# Mutating a minibinder against ribosomal protein bL21

The target was the bacterial large ribosomal subunit protein bL21.

Target sequence: MRAVVTVKGMQFTVEPNDIIDVPYDRKLTEGETVTLDNVLLLEKDDKTIVGEPTVKGARVIAAVKGTIRGEKVIAFKKKRRTGYKRKIGHRQSYSRLEIIEIKG

Starting binder: GPVPITIVAVIILPEDDDDDDDDDDPSTYRVYVEYKKGNVYRTASEKAVVPYPPDKSFSVSIRRKGNTLKVIIKFRRNIFVVPIKEEQ

The predicted pose of the binder on its target:
Amino acid sequence: MRAVVTVKGMQFTVEPNDIIDVPYDRKLTEGETVTLDNVLLLEKDDKTIVGEPTVKGARVIAAVKGTIRGEKVIAFKKKRRTGYKRKIGHRQSYSRLEIIEIKG
Amino acid sequence: GPVPITIVAVIILPEDDDDDDDDDDPSTYRVYVEYKKGNVYRTASEKAVVPYPPDKSFSVSIRRKGNTLKVIIKFRRNIFVVPIKEEQ
């Protein structure tokens, strides 16, 4: 069973036991369980259920594993000229979730 | 009746379509659906985080839900959903 959920404008394809890193949310407390109910699509028993915009009754149960400071994200500026590169480093914070169960 | 919609192309690119030449992290992708609504070409896109880079072998299916076409793109274990409104 797979589901597509949206979190803060990004789509995640999830299965039970997956670990995903979503954009940081201070309301996600380590050790607690969260319900992701913005399910855009549910794939169950070779059938695809598509939401309007979400699948009614579908939700994803996840355990909050903590907050992760991501690796330095290096954004290169376009360099069509010879050999020039400029790195701009950013660090993003994420909330780490373990997918427990998909219901629907 | 409603204006016909024809899917012209599906393009999967890493990260946003800014002018960067670097391929540092393929985990974030944007899926573009180019479509024709009547005689007008339009593009819709969605951003997704996937555990594996997309490959060249992907499937496209379309589901109608009310006034919206949902373009479903599958490759390996990844699924993208790109909505397109049929009316107007």
């Amino acid at each position: 069973m797979r589901a597509v959920v949206t979190v803060k404008g990004m789509q995640f394809t999830v299965e039970p036991n997956d670990i995903i890193d979503v954009p940081y949310d201070r309301k996600l407390t380590e050790g607690e369980t969260v319900t992701l109910d913005n399910v855009l699509l549910l794939e169950k028993d070779d059938k695809t259920i598509v939401g309007e915009p979400t699948v009614k009754g579908a939700r994803v149960i996840a355990a909050v594993k903590g907050t992760i400071r991501g690796e330095k994200v290096i954004a290169f500026k376009k360099k069509r000229r010879t050999g020039y590169k400029r790195k701009i480093g950013h660090r993003q914070s994420y909330s780490r979730l373990e997918i427990i169960e998909i219901k629907g | 009746g409603p204006v016909p919609i024809t899917i012209v192309a599906v393009i999967i690119l890493p990260e946003d379509d800014d002018d960067d030449d670097d391929d540092d992290d393929p985990s974030t992708y944007r899926v573009y659906v180019e479509y024709k609504k009547g005689n007008v070409y339009r593009t819709a896109s969605e951003k997704a985080v996937v555990p594996y880079p997309p490959d060249k072998s992907f499937s496209v299916s379309i589901r109608r839900k009310g006034n919206t076409l949902k373009v479903i793109i599958k490759f390996r274990r990844n699924i993208f959903v790109v909505p397109i409104k049929e009316e107007q």

All structures and binding outcomes described here were computed, and none was measured.

## The binder's strands and acidic loop

The first mutant carried Phe80→Val, in the sixth strand of a starting binder that had no reliable pose on the target. The variant looked like a better binder in the predictions and became the incumbent. A pose emerged, with Val80 just grazing target Gln11. So faint a contact explained little; perhaps removing the bulky ring let the strand settle.

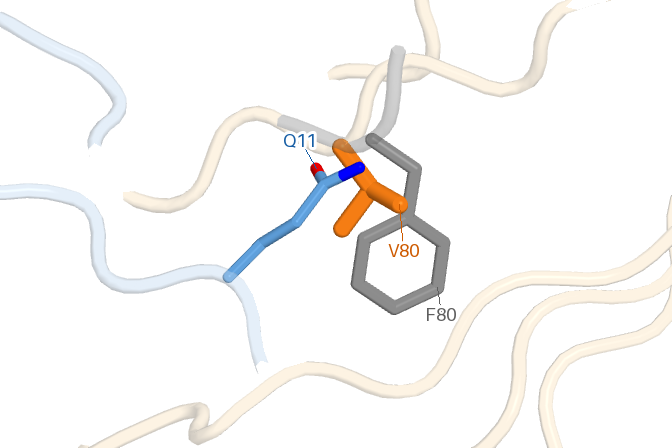
Phe80→Val beside target Gln11, with the old side chain in gray, the new one in orange and target residues in blue. These views use one predicted model apiece and draw its polar contacts as dashes; the text goes by what most predictions agree on, which may be fewer bonds.

Next came Asp24→Gly/Ala48→Ser/Lys74→Arg/Arg77→His. Binder Asp24 had no stable contact, Ala48 rested on target Gln11, and Lys74 formed a salt bridge with target Glu43 near the like-charged Arg2. Binder Arg77 hydrogen-bonded through its backbone to target Arg2 and paired with target Glu15 and Asp18. This mutant was predicted to bind less tightly than the incumbent. It had no dependable pose, and no single mutation could be blamed.

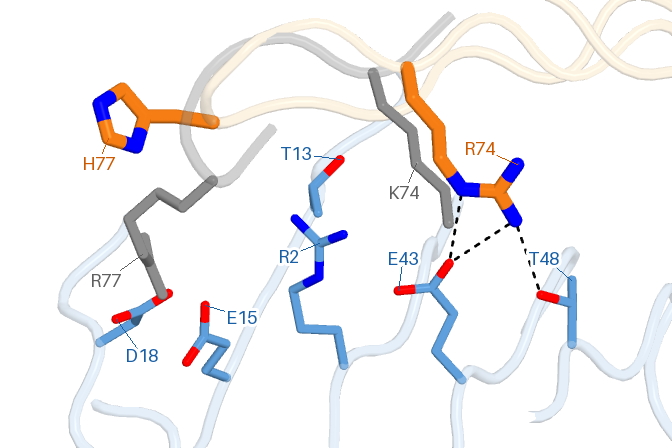
Lys74→Arg and Arg77→His, with target Arg2, Glu15, Asp18 and Glu43.

Asp18→Ser/Asp22→Trp/Asp24→Trp/Val49→Ile replaced three binder aspartates that had no lasting contacts, plus a valine that packed on target Met10 and Phe12 and shared a backbone hydrogen bond with Gln11. The computed outcome was no real change, and the incumbent stayed. The pose moved, but Ile49 kept the valine's contacts. Trp24 lay against target Lys78, while Trp22 brushed target Val73, Lys79 and Arg86, and Ser18 brushed Arg81. These peripheral contacts apparently brought no net benefit.

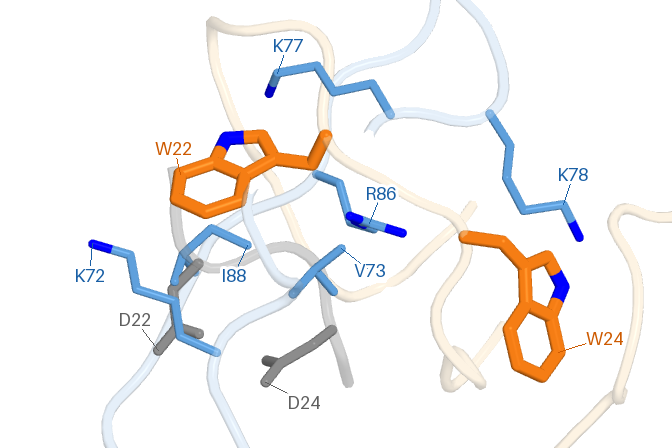
Asp22→Trp and Asp24→Trp near target Val73, Lys78 and Arg86, with the old binder laid onto the new pose.

Asp24→Gln/Lys47→His paired the same idle aspartate with a binder lysine that leaned on target Met10 and hydrogen-bonded to Gln11, backbone to backbone. The pair reduced predicted binding, and no reliable pose remained. Histidine may have disturbed that backbone pairing, though its effect was not isolated.

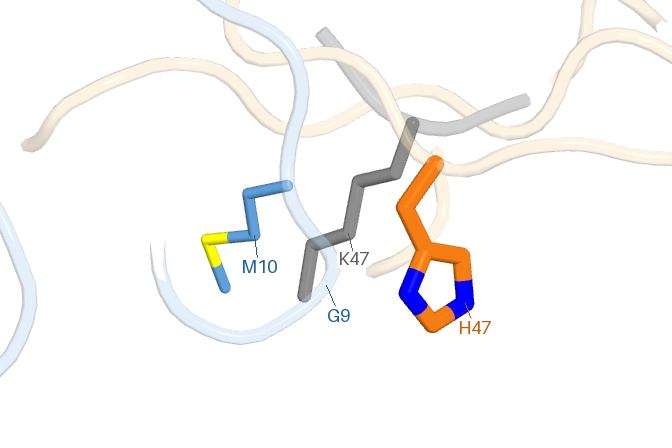
Lys47→His beside target Gly9 and Met10.

## The target's Val50 patch and the binder's loops

Lys70→Tyr changed a fifth-strand binder residue that sat against target Val50. The variant looked like a stronger binder in the model and took over as incumbent. Tyr70 covered target Pro53 as well as Val50, and binder Lys65 gained a hydrogen bond to the backbone of that valine. A flat aromatic ring probably suited this nonpolar patch better than a flexible, charged chain.

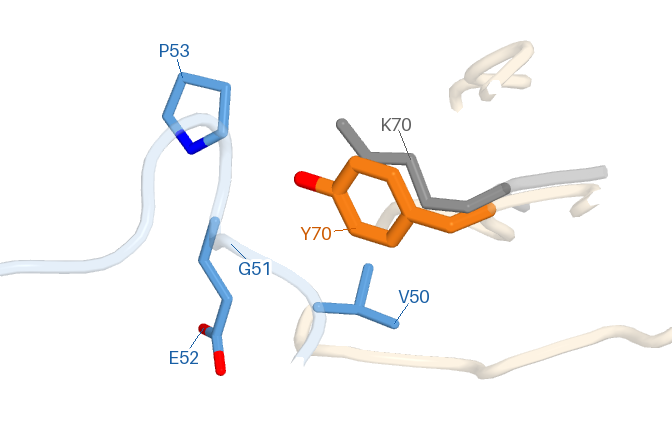
Lys70→Tyr with target Val50, Gly51, Glu52 and Pro53.

Asp19→Lys reversed a charge in the binder's acidic loop, at a position without a steady partner. The mutant was predicted to bind about as tightly as the incumbent and was not kept. The lysine found no partner either, which likely explained the indifference.

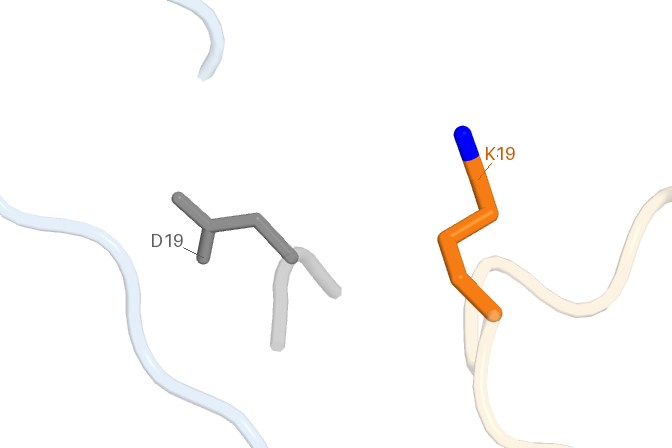
Asp19→Lys, with the old binder laid onto the new pose and no target residue close enough to draw.

Ala48→Pro/Val50→Pro put two prolines into a binder loop, where Ala48 grazed target Gln11 and the binder's own Val50 held no stable contact. The computed outcome was a decline. Pro48 still only grazed Gln11 and Pro50 engaged nothing, but the pose shifted and binder Ile79 came to rest on target Thr13. Proline restricts the backbone, so either mutation might have bent the loop unfavorably.

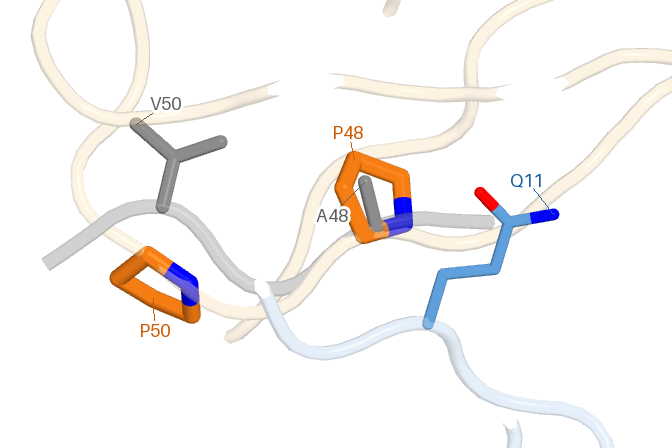
Ala48→Pro and Val50→Pro near target Gln11.

Asp19→Lys/Asp21→Glu/Asp25→Lys/Arg63→Val combined three binder loop positions lacking contacts with a fourth-strand arginine that packed on target Val50. Together they boosted predicted binding, giving a new incumbent. Val63 still packed on Val50, and the loop residues remained unengaged. Valine may have suited both the strand and its nonpolar neighbor, or the less acidic loop may have helped; the contacts could not distinguish these ideas.

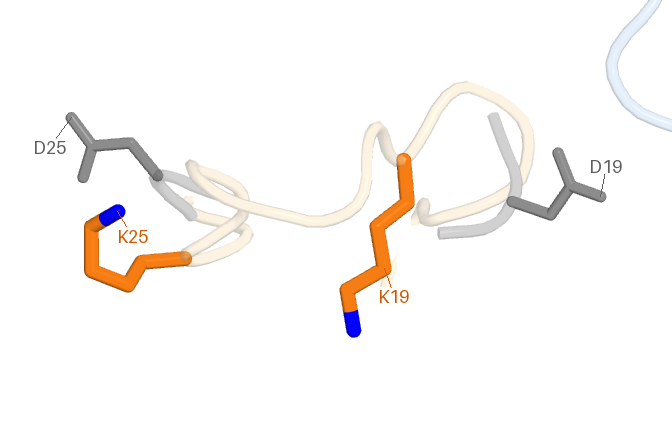
Asp19→Lys and Asp25→Lys, with the old binder laid onto the new pose and no target residue within drawing range.

Glu15→Ala/Asp16→Val removed two more acidic binder residues, neither in steady contact with the target. The variant looked like a better binder by computation and was carried forward. Neither replacement engaged the target, but the backbone of binder Asp24 gained a hydrogen bond to target Tyr94. Any benefit was presumably indirect, perhaps through the loop's shape or charge.

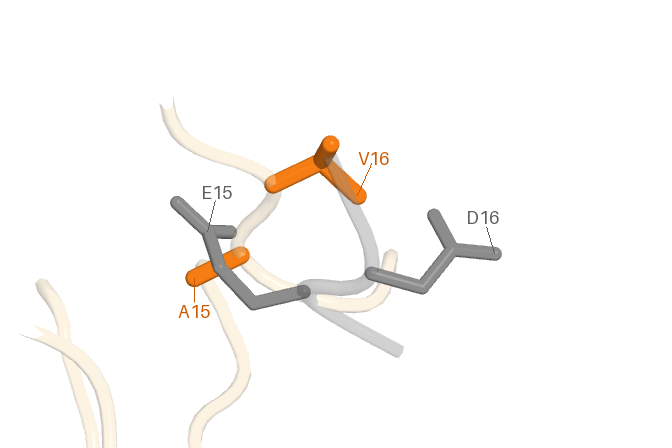
Glu15→Ala and Asp16→Val, with no target residue near enough to show.

## Around target Gln11, Leu41 and Tyr94

In Asp22→Glu/Val81→Tyr, the outgoing binder aspartate packed on target His90. The valine, in the sixth strand, packed on target Leu41 and made a backbone hydrogen bond to Gln11. This mutant was predicted to bind far less tightly than the incumbent, and it had no trustworthy pose. Tyrosine may have been too large for the valine's site, although Glu22 could have contributed.

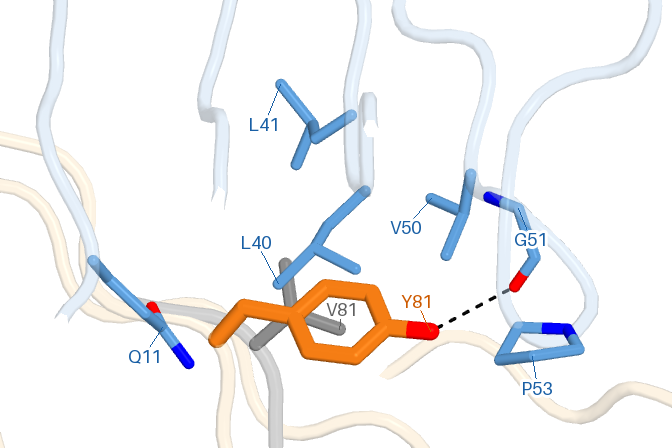
Val81→Tyr with target Gln11, Leu40, Leu41 and Val50.

Val50→Pro was then tried alone, at a binder position still without a stable contact. The modelled outcome was a decline. Pro50 engaged nothing, and the hydrogen bond from binder Asp24 to target Tyr94 disappeared. The cost probably came from constraining the backbone.

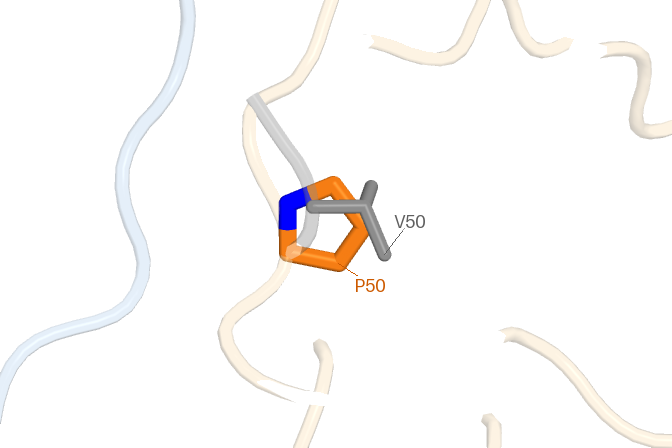
Binder Val50→Pro, with no target residue close enough to draw.

Val81→Asn returned to the binder valine that touched target Leu41 and bonded to Gln11. It sharply reduced predicted binding, leaving no reliable pose. Asparagine is close to valine in size but is polar and less suited to strands. With the tyrosine result, this suggested a need for a compact, nonpolar side chain.

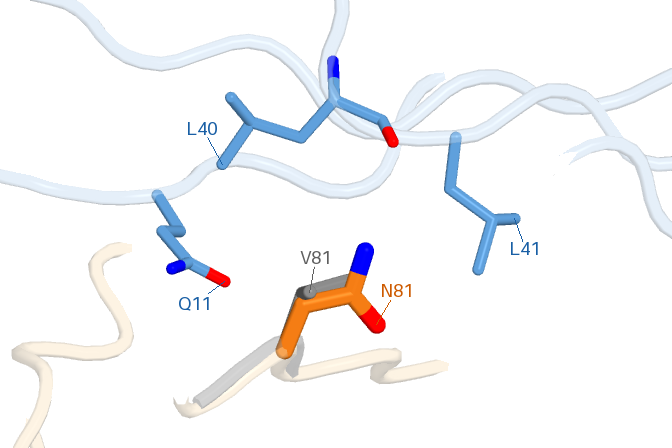
Val81→Asn near target Gln11, Leu40 and Leu41, with the variant laid onto the earlier design's pose.

Ser27→Arg/Ala48→Pro/Glu87→Asn changed three binder loop residues, of which only Ala48 touched the target, lightly, at Gln11. The variant looked like a better binder in the predictions and became the incumbent. In a shifted pose, Arg27 formed a salt bridge with target Asp21 and both packed on and hydrogen-bonded to Tyr94. Pro48 settled on Gln11, while Asn87 stayed free. Binder Pro51 gained packing on target Met10 and Phe12, and binder Ile72 on target Val50. Binder Lys47 lost its hold on Met10 and Gln11, and Asp24 its bond to Tyr94. Arginine's broad, charged tip suits an acid beside an aromatic ring, making it a plausible but unproven source of the gain.

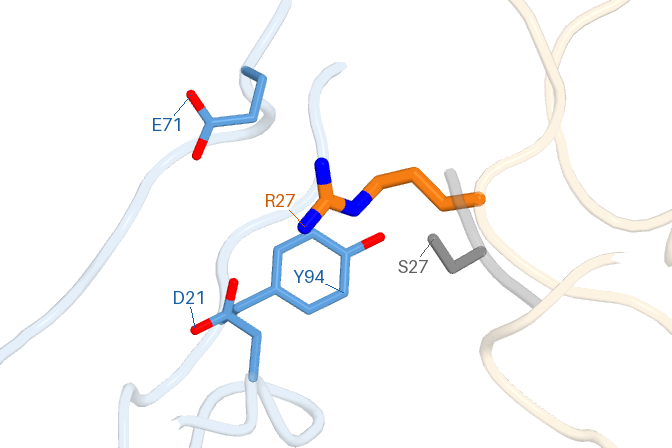
Ser27→Arg with target Asp21, Glu71 and Tyr94.

Lys19→Arg/Glu21→Leu/Val80→Ile altered two unengaged binder loop residues and the valine grazing target Gln11. The mutant was predicted to bind much less tightly than the incumbent. The mutated positions behaved as before, but the pose moved. Binder Arg27, Pro48 and Pro51 lost their packing on target Tyr94, Gln11 and Met10, respectively. Binder Glu46 and Lys47 picked up target Gln11, and Val49 picked up Phe12, apparently a poor exchange.

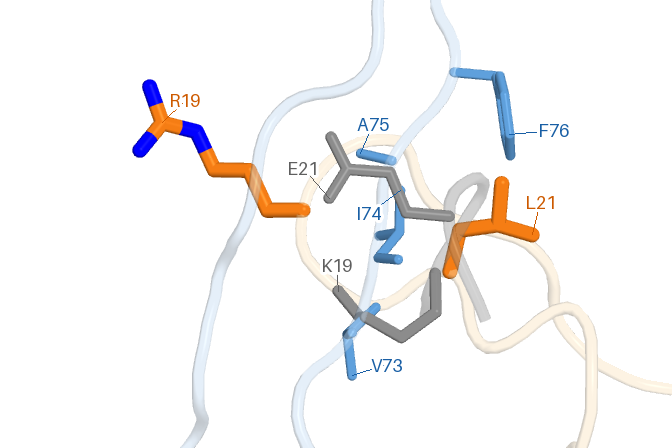
Lys19→Arg and Glu21→Leu near target Val73, Ile74, Ala75 and Phe76, with the old binder laid onto the new pose.

## Target Glu43, Arg2 and their surroundings

Pro26→Glu/Lys47→Ile/Lys74→Arg changed two binder residues then lacking steady contacts, and the lysine paired with target Glu43. The computed outcome was a steep decline. Arg74 kept the salt bridge and added a hydrogen bond to target Thr48, while Glu26 and Ile47 stayed unengaged. The pose shifted, however, and binder Ile72 came off target Val50. That lost packing may have outweighed the new bond.

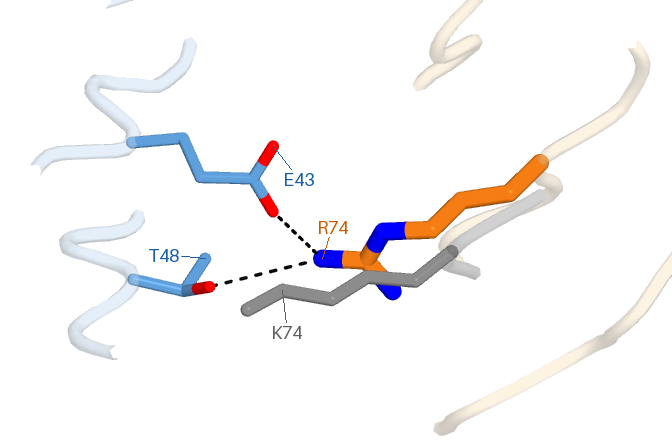
Lys74→Arg with target Glu43 and Thr48.

Asp24→Met/Val63→Lys/Ile72→Val/Val81→Ile reached across the interface. Binder Asp24 brushed target Lys72, Val63 brushed target Val50, and Ile72 packed on target Leu41 and Val50. Binder Val81 packed on target Leu40 and Leu41 and bonded to Gln11. The combination greatly reduced predicted binding. Met24 made no stable contact, Lys63 packed on Val50, and Ile81 kept its contacts while adding target Val4. The shorter Val72 only skimmed Leu41 and Val50. Thinner packing there was a reasonable suspect, but was not tested alone.

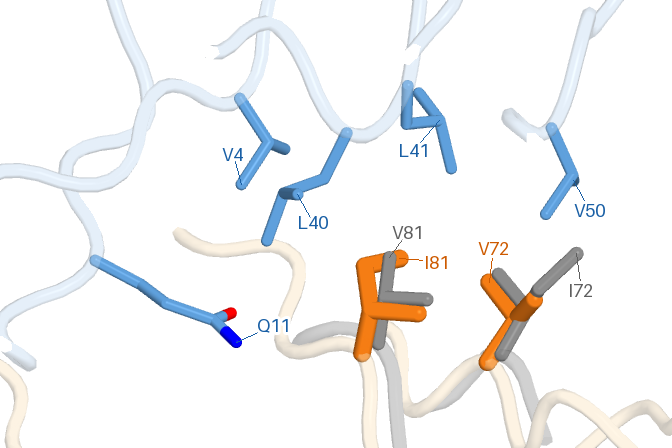
Val81→Ile and Ile72→Val with target Val4, Gln11, Leu40, Leu41 and Val50.

Val50→Pro was tried again, now that this binder valine lightly touched target Met10 and Gln11. The variant looked like a far worse binder in the model. Pro50 lost those touches, and the pose shifted, pulling binder Pro48 off Gln11 and Pro51 off Met10 and Phe12. Binder Lys47, Val49 and Arg77 gained contacts with target Gln11, Phe12 and Asp18, respectively, without compensating. Proline again seemed to distort this loop.

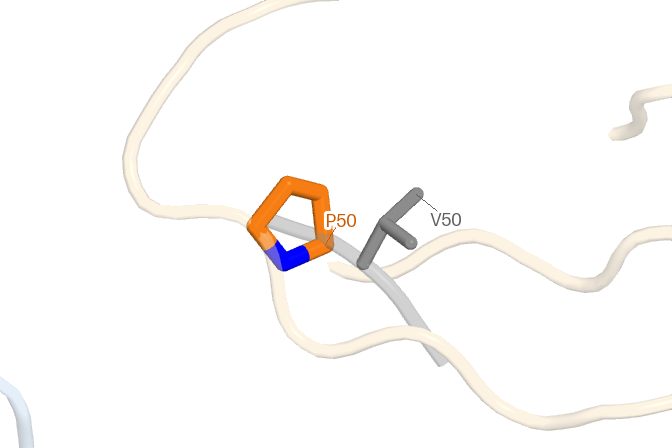
Binder Val50→Pro, with the old binder laid onto the new pose and no target residue in drawing range.

Arg77→Asn replaced a binder loop residue whose backbone hydrogen-bonded to target Arg2. The mutant was predicted to bind about as tightly as the incumbent, which stayed in place. Asn77 made the same bond, suggesting that the backbone mattered more than the side chain in this pose.

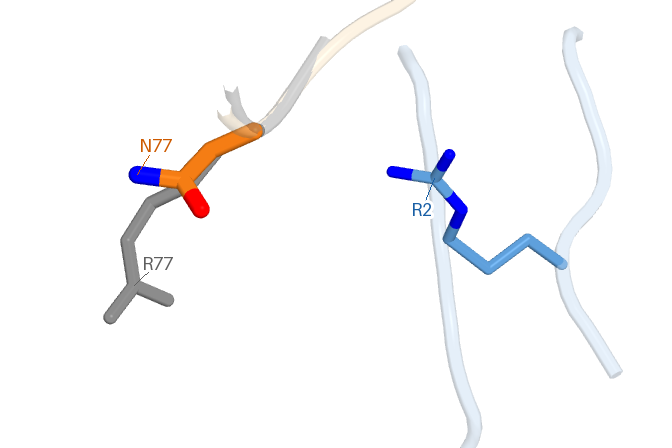
Arg77→Asn beside target Arg2.

Leu13→Glu/Lys47→Ile/Lys74→Arg involved an unengaged leucine in the binder's first strand, the unengaged Lys47, and the lysine bridging to target Glu43. The computed outcome was a large decline. Glu13 and Ile47 found no partners. Arg74 again reached target Glu43 and Thr48, but also lay close to the positive target Arg2. Repulsion there, or a charge unsettling the first strand, might have contributed. Every mutant containing Arg74 or Ile47 fared worse, though neither was isolated.

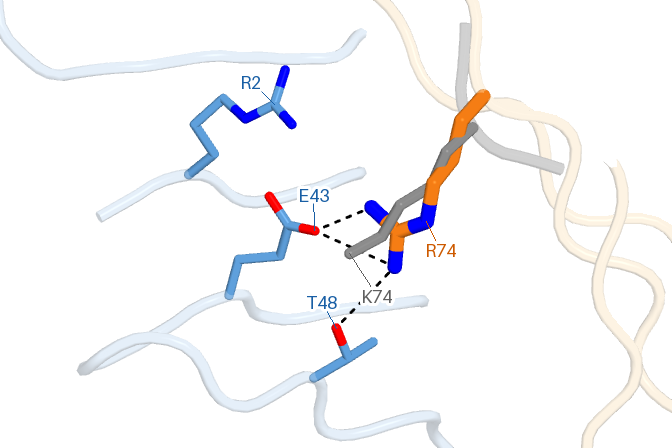
Lys74→Arg with target Arg2, Glu43 and Thr48.

## The whole interface

The best design was the incumbent established by Ser27→Arg/Ala48→Pro/Glu87→Asn. It also carried Phe80→Val, Lys70→Tyr, Asp19→Lys/Asp21→Glu/Asp25→Lys/Arg63→Val and Glu15→Ala/Asp16→Val. It had a confidently modelled interface and was predicted to bind far better than the start.

Final binder: GPVPITIVAVIILPAVDDKDEDDDKPRTYRVYVEYKKGNVYRTASEKPVVPYPPDKSFSVSIVRKGNTLYVIIKFRRNIVVVPIKENQ

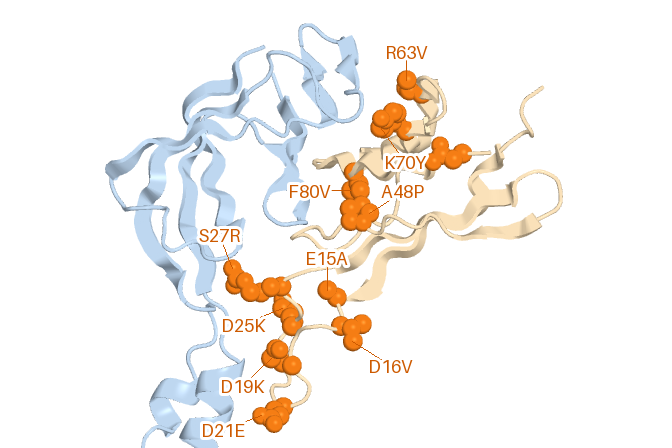
The final complex, with the target in pale blue, the binder in pale orange and side chains that differ from the start as orange spheres.

The predictions favored nonpolar cover for target Val4, Leu40, Leu41, Val50 and Pro53, supplied by binder Ile72, Ile79, Val81 and the aromatic Tyr70. Position 81 preferred valine to polar asparagine, and position 80 preferred valine to phenylalanine. Along target Met10 to Thr13, binder Val49, Ile79 and Val81 provided backbone hydrogen bonds, with packing from Thr28, Pro48, Val49 and Pro51.

Around that core, the favored design set positive side chains against target acids: binder Arg27 at Asp21 and Tyr94, Lys65 at Glu52, and Lys74 at Glu43. Binder position 77 held target Arg2 through its backbone and accepted either arginine or asparagine.

The clearest things to avoid, by these predictions, were proline at binder position 50 and asparagine at 81. Tyrosine at 81, valine at 72, arginine at 74 and replacements for Lys47 also warranted caution, although they were only seen alongside other mutations.